Q: Which surface of the target, a DUF6075 family protein from Clostridium, does this minibinder cover? Here are the sequences.

Target: MIYEENQEKLIFGGNTAMEFLDAEHEELFKNLIERDNTSNGDNERKAFFYIIAGNNELYSQIDKIYNFTVNRIILDNYIQGKIMLSGGTSRMLYLAHHLYNGFSFKRINKDMEDRDLSINDVFSGLDVNGYKVCTNALHIRFGRMK

Starting binder: QREALEEEMEEAVEEFLEQADELIKELEKASSGKGSAEEERKIRARLAEIFGRNFKKFEEILKRLQ

A: A mostly helical face. The binder's two helices lie across a hydrophobic stretch that includes the target's Phe123, Tyr131, Leu138 and Phe142, with polar residues such as His98 and Lys132 around it. All the structures and binding changes here are predictions, not measurements.

Q: Does the E49T+G52S mutant retain less affinity than the starting design?

A: No, it is predicted to hold more, and becomes the incumbent, the best design so far. In binder helix 2, Gly52 only grazes the target's Ile119, whereas Ser52 hydrogen-bonds to the backbone of target Asn120. Position 49 just brushes Asn120 as either Glu or Thr. The new bond is a plausible cause, but neither swap is tested alone.

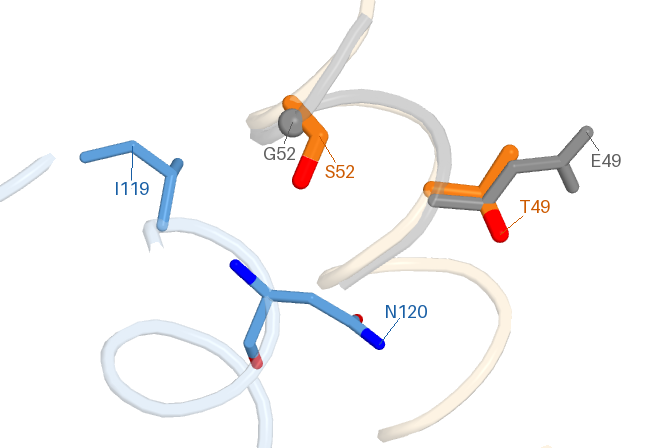
E49T+G52S beside target Ile119 and Asn120, with old side chains gray, new ones orange and target residues blue. Each close-up shows one of several predicted models, with close polar atoms joined by dashes; a bond that most other predictions lack is treated as absent in the text.

Q: Would you expect F16K to destabilise the complex?

A: Yes, severely, and the mutant has no reliable modelled pose. Phe16, in binder helix 1, rests on the target's Thr135 and Leu138. Lysine probably fails because it replaces a broad nonpolar ring with a charge that is costly to bury.

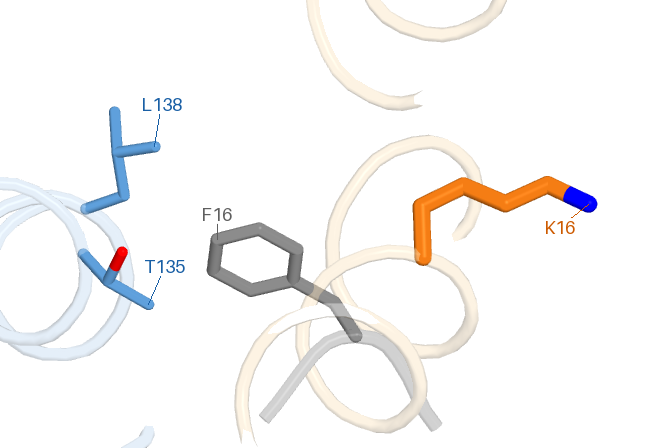
F16K with target Thr135 and Leu138.

Q: Tell me if S32N compromises binding.

A: No, predicted binding is intact, at about the same level. Neither serine nor asparagine at this helix 1 position makes a steady contact with the target, which likely explains the indifference. The incumbent keeps Ser32.

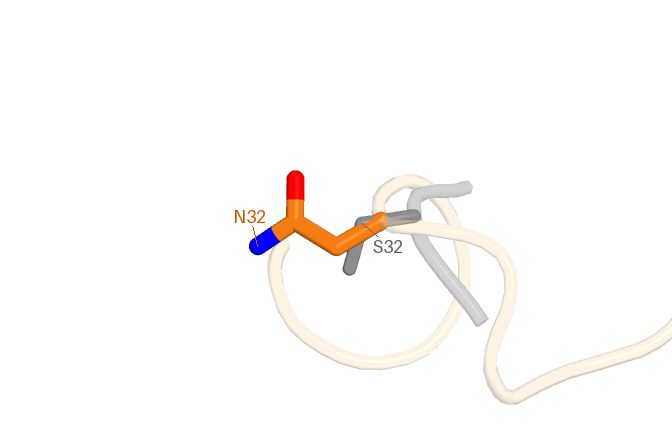
S32N, with no target residue near enough to be drawn.

Q: Does V13L leave less affinity than the incumbent has?

A: No, the computed affinity rises, and this mutant takes over. Val13, in binder helix 1, touches the target's His139, Phe142 and Gly143. Leucine keeps the two rings and gives up Gly143. Its longer side chain may fit those rings better, and it generally suits a helix better than valine does.

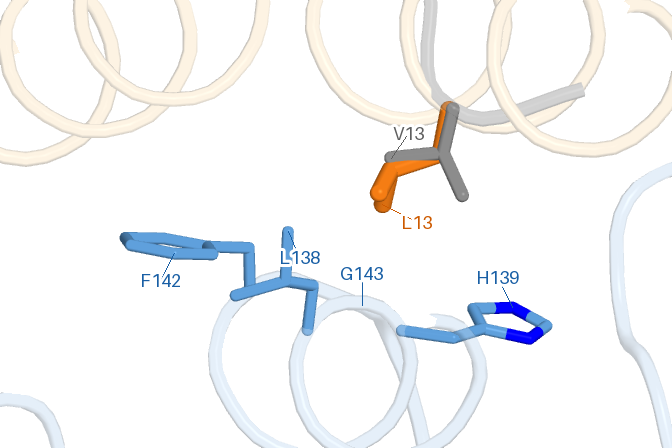
V13L with target Leu138, His139, Phe142 and Gly143.

Q: Would you expect F51M to weaken the complex?

A: No, the complex is likely stabilised, and Met51 is carried forward. Phe51, in binder helix 2, sits against the target's Phe123, Tyr131, Thr135 and Leu138. Methionine keeps all but Leu138 and reaches Cys134. A flexible nonpolar chain may follow this pocket more comfortably than a rigid ring.

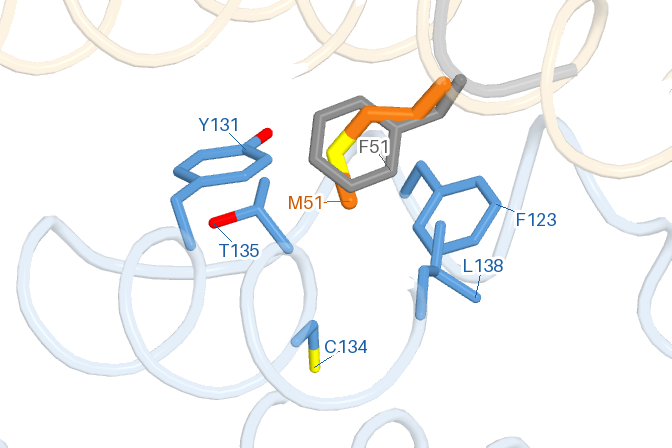
F51M among target Phe123, Tyr131, Cys134, Thr135 and Leu138.

Q: Tell me whether R44Q+F55L harms binding.

A: Yes, predicted binding is badly compromised, with no trustworthy pose. In binder helix 2, Arg44 hydrogen-bonds to the backbone of target Leu126 and leans on Tyr131, while Phe55 nestles among the target's His98, Leu99, Ile119, Leu138 and Phe142. Leucine may underfill that pocket, though this mutant alone cannot assign blame.

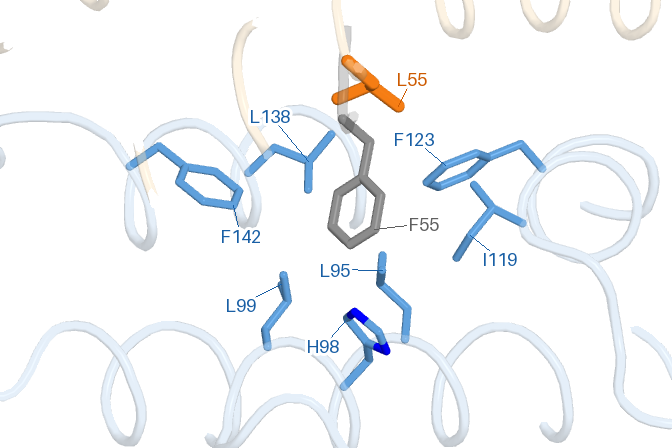
F55L, laid onto the incumbent's pose, with surrounding target residues including His98, Leu99, Ile119, Leu138 and Phe142.

Q: Does R44Q by itself retain less affinity?

A: No, it is predicted to retain about the same, so the incumbent stays. Glutamine loses the contact with target Tyr131 but still bonds to the Leu126 backbone, so the positive charge seems dispensable. That points to F55L as the main trouble in the double mutant.

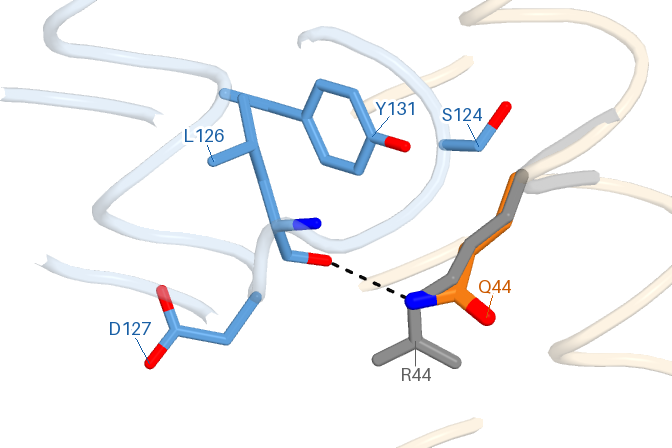
R44Q near target Ser124, Leu126, Asp127 and Tyr131.

Q: Would you expect A20K+E59K to destabilise the complex?

A: Yes, it is likely much less stable, and its modelled placement is uncertain. Ala20, in binder helix 1, lightly touches the target's Thr135. Glu59, in helix 2, hydrogen-bonds to target His98 and lies against Phe142. Lys20 could crowd the interface, and Lys59 cannot accept a hydrogen bond as glutamate does. Either or both could be responsible.

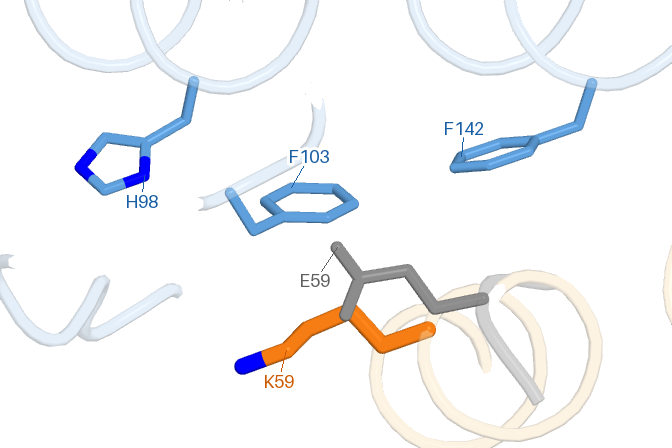
E59K with target His98, Phe103 and Phe142.

Q: Tell me if E59H compromises binding.

A: Yes, predicted binding is weaker. Histidine still lies against the target's Phe142, but the hydrogen bond to His98 disappears, and the binder's Met51 loses touch with target Cys134. Glutamate appears to be the better partner for His98, and it stays.

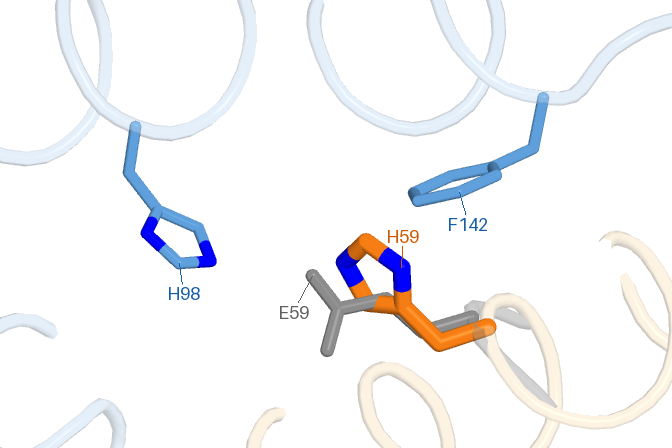
E59H beside target His98 and Phe142.

Q: Does the M51V mutant have less affinity than the incumbent?

A: No, its computed affinity is about the same. Of methionine's partners, the shorter valine keeps only target Phe123, and the binder's Glu59 loses its bond to His98. Meanwhile binder helix 1 gains contacts: Glu6 with target Arg144, Leu17 with Thr135, and a hydrogen bond from Glu10 to His139. These may offset the losses. Met51 remains.

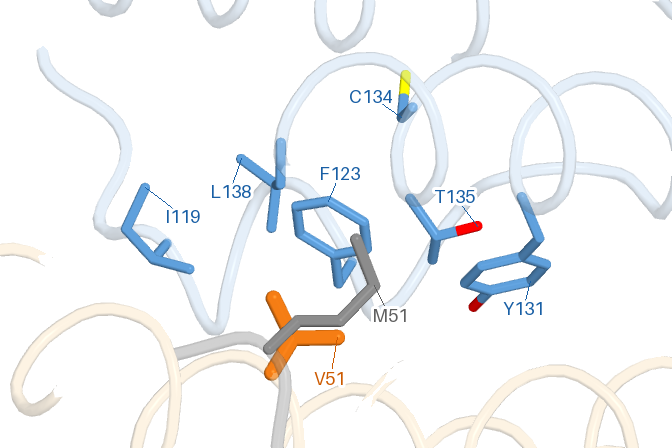
M51V with nearby target residues including Phe123, Tyr131, Cys134 and Thr135.

Q: Would you expect F58L to loosen the complex?

A: Yes, the predicted destabilisation is large. Leucine, like Phe58 in binder helix 2, touches the target's Phe142. Elsewhere, however, the binder's Met51 leaves Cys134, Ser52 loses its bond to Asn120, and Glu59 comes off Phe142. The ring may help seat the whole helix.

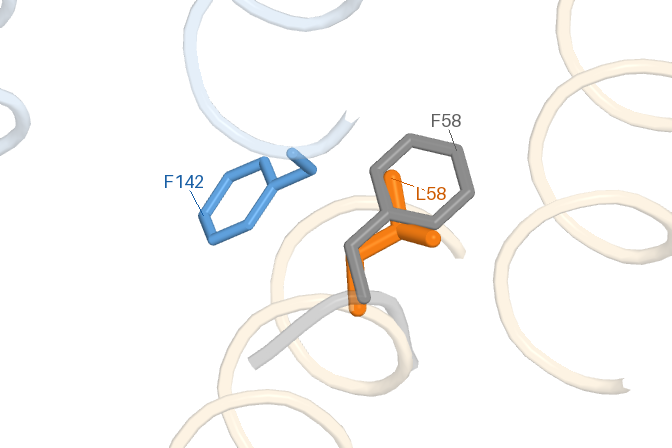
F58L against target Phe142.

Q: Tell me whether R44L impairs binding.

A: Yes, heavily in the prediction, which finds no convincing pose. Arginine and glutamine at this binder position both donate a hydrogen bond to the backbone of the target's Leu126, in a loop. Leucine's side chain cannot, which suggests that this bond matters.

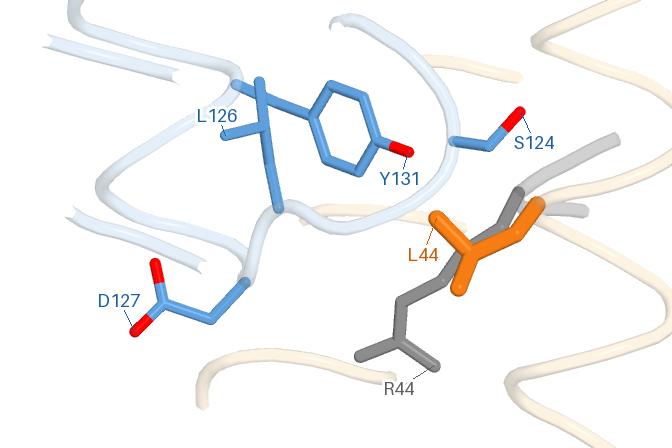
R44L, laid onto the incumbent's pose, near target Ser124, Leu126, Asp127 and Tyr131.

Q: Does E6I+E14L retain less affinity?

A: Yes, it is predicted to retain far less, and its position on the target is unresolved. In binder helix 1, Glu6 skims the target's Arg144 and Glu14 rests on target Phe12. Removing these negative charges may cost some attraction or expose greasy surface, but such light contacts don't readily explain so large a drop, and the swaps are not separated.

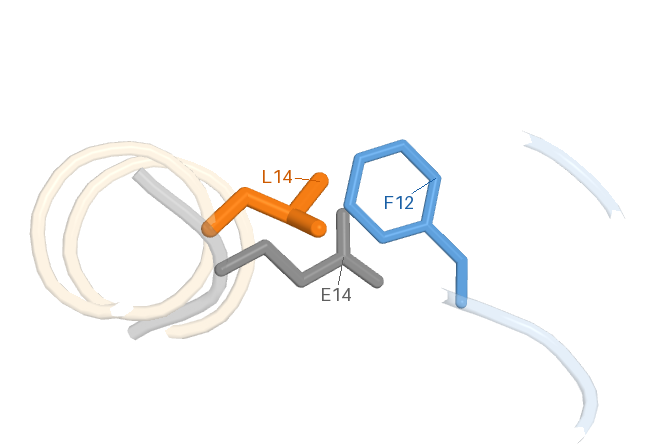
E14L, laid onto the incumbent's pose, beside target Phe12.

Q: Would you expect A48Q to destabilise the complex?

A: Yes, a sharp loss of stability is expected, and no dependable pose emerges. Ala48, in binder helix 2, tucks against the target's Phe123 and Ser124. There is probably room for a methyl group but not for glutamine's longer, polar side chain.

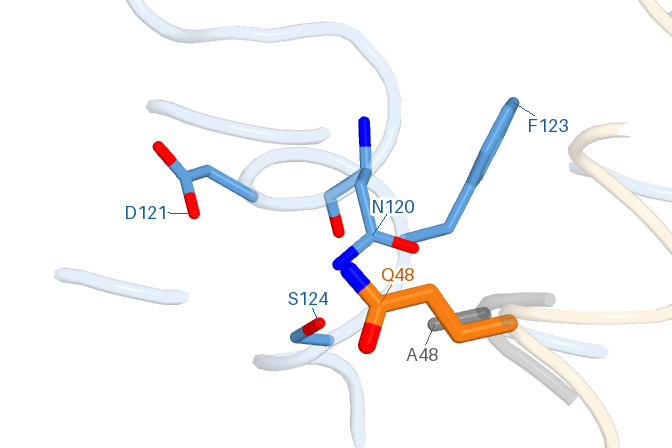
A48Q, laid onto the incumbent's pose, with target Asn120, Asp121, Phe123 and Ser124.

Q: Tell me if L47F compromises binding.

A: Yes, predicted binding suffers greatly, and the mutant cannot be placed with confidence. Leu47, in binder helix 2, lies on the target's Tyr131. Phenylalanine is also hydrophobic, so the likely problem is its larger, stiffer shape beside a ring that the binder's Ile24 and Leu27 also touch.

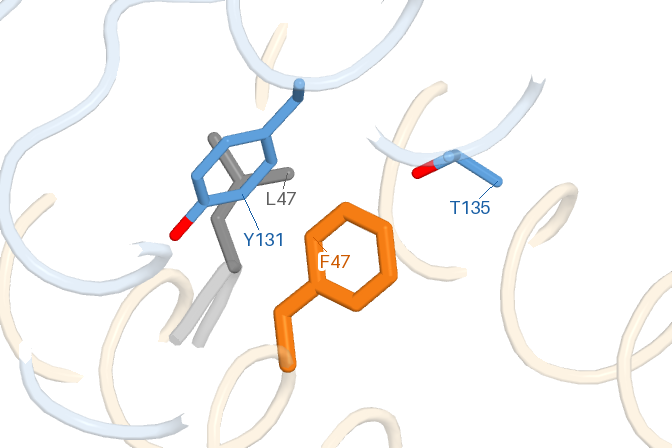
L47F near target Tyr131 and Thr135.

Q: Does F58M leave less affinity than the incumbent has?

A: Yes, far less by prediction. Methionine still reaches the target's Phe142, but the binder's Glu59 loses contact with that ring, as it does with Leu58. Both results suggest that position 58 needs an aromatic ring rather than just any nonpolar group.

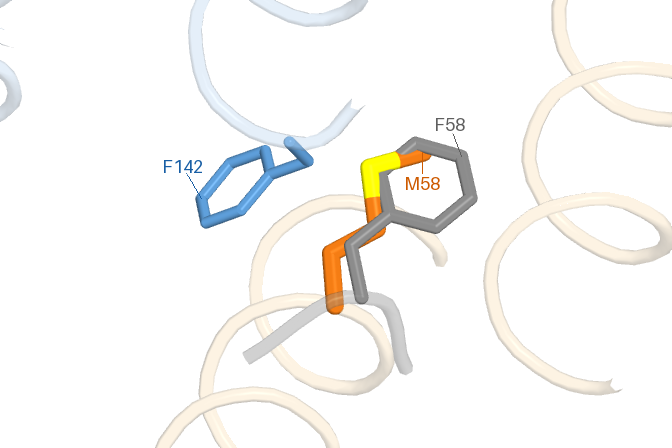
F58M against target Phe142.

Q: Which design is best overall?

A: The one carrying V13L+E49T+F51M+G52S. It is predicted to bind far better than the start, and its interface is modelled with confidence.

Final binder: QREALEEEMEEALEEFLEQADELIKELEKASSGKGSAEEERKIRARLATIMSRNFKKFEEILKRLQ

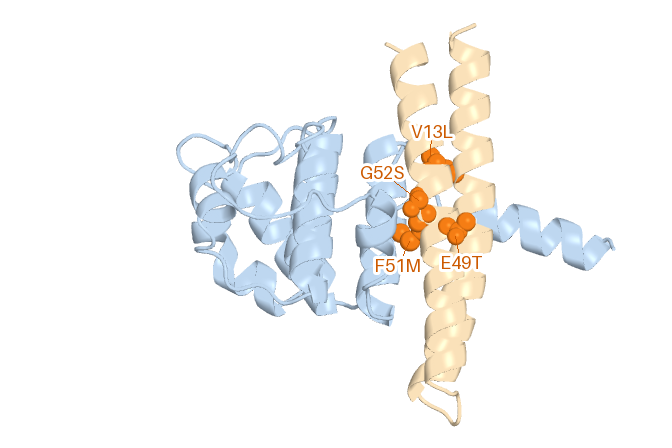
The final complex, with the target pale blue, the binder pale orange and the side chains that differ from the start as orange spheres.

Q: So what does this target want from a binder?

A: The predictions favor a closely fitted nonpolar core. On the binder, that means aromatic rings at 55, in the pocket lined by target Leu99 and Ile119, and at 58, against target Phe142. They also favor Phe16 over target Thr135 and Leu138, Leu13 against His139 and Phe142, Leu47 on Tyr131, and a small residue at 48. Position 51 does better with methionine than phenylalanine, and valine roughly matches methionine.

Around that core, they favor hydrogen bonds: binder Arg44 or Gln44 to the target's Leu126 backbone, Glu59 to His98, and probably Ser52 to the Asn120 backbone, although that swap comes only with Thr49. They argue against a charge at 16, extra bulk at 47 or 48, a nonpolar residue at 44, and giving up the rings at 55 or 58. The paired swaps A20K+E59K and E6I+E14L are also best avoided.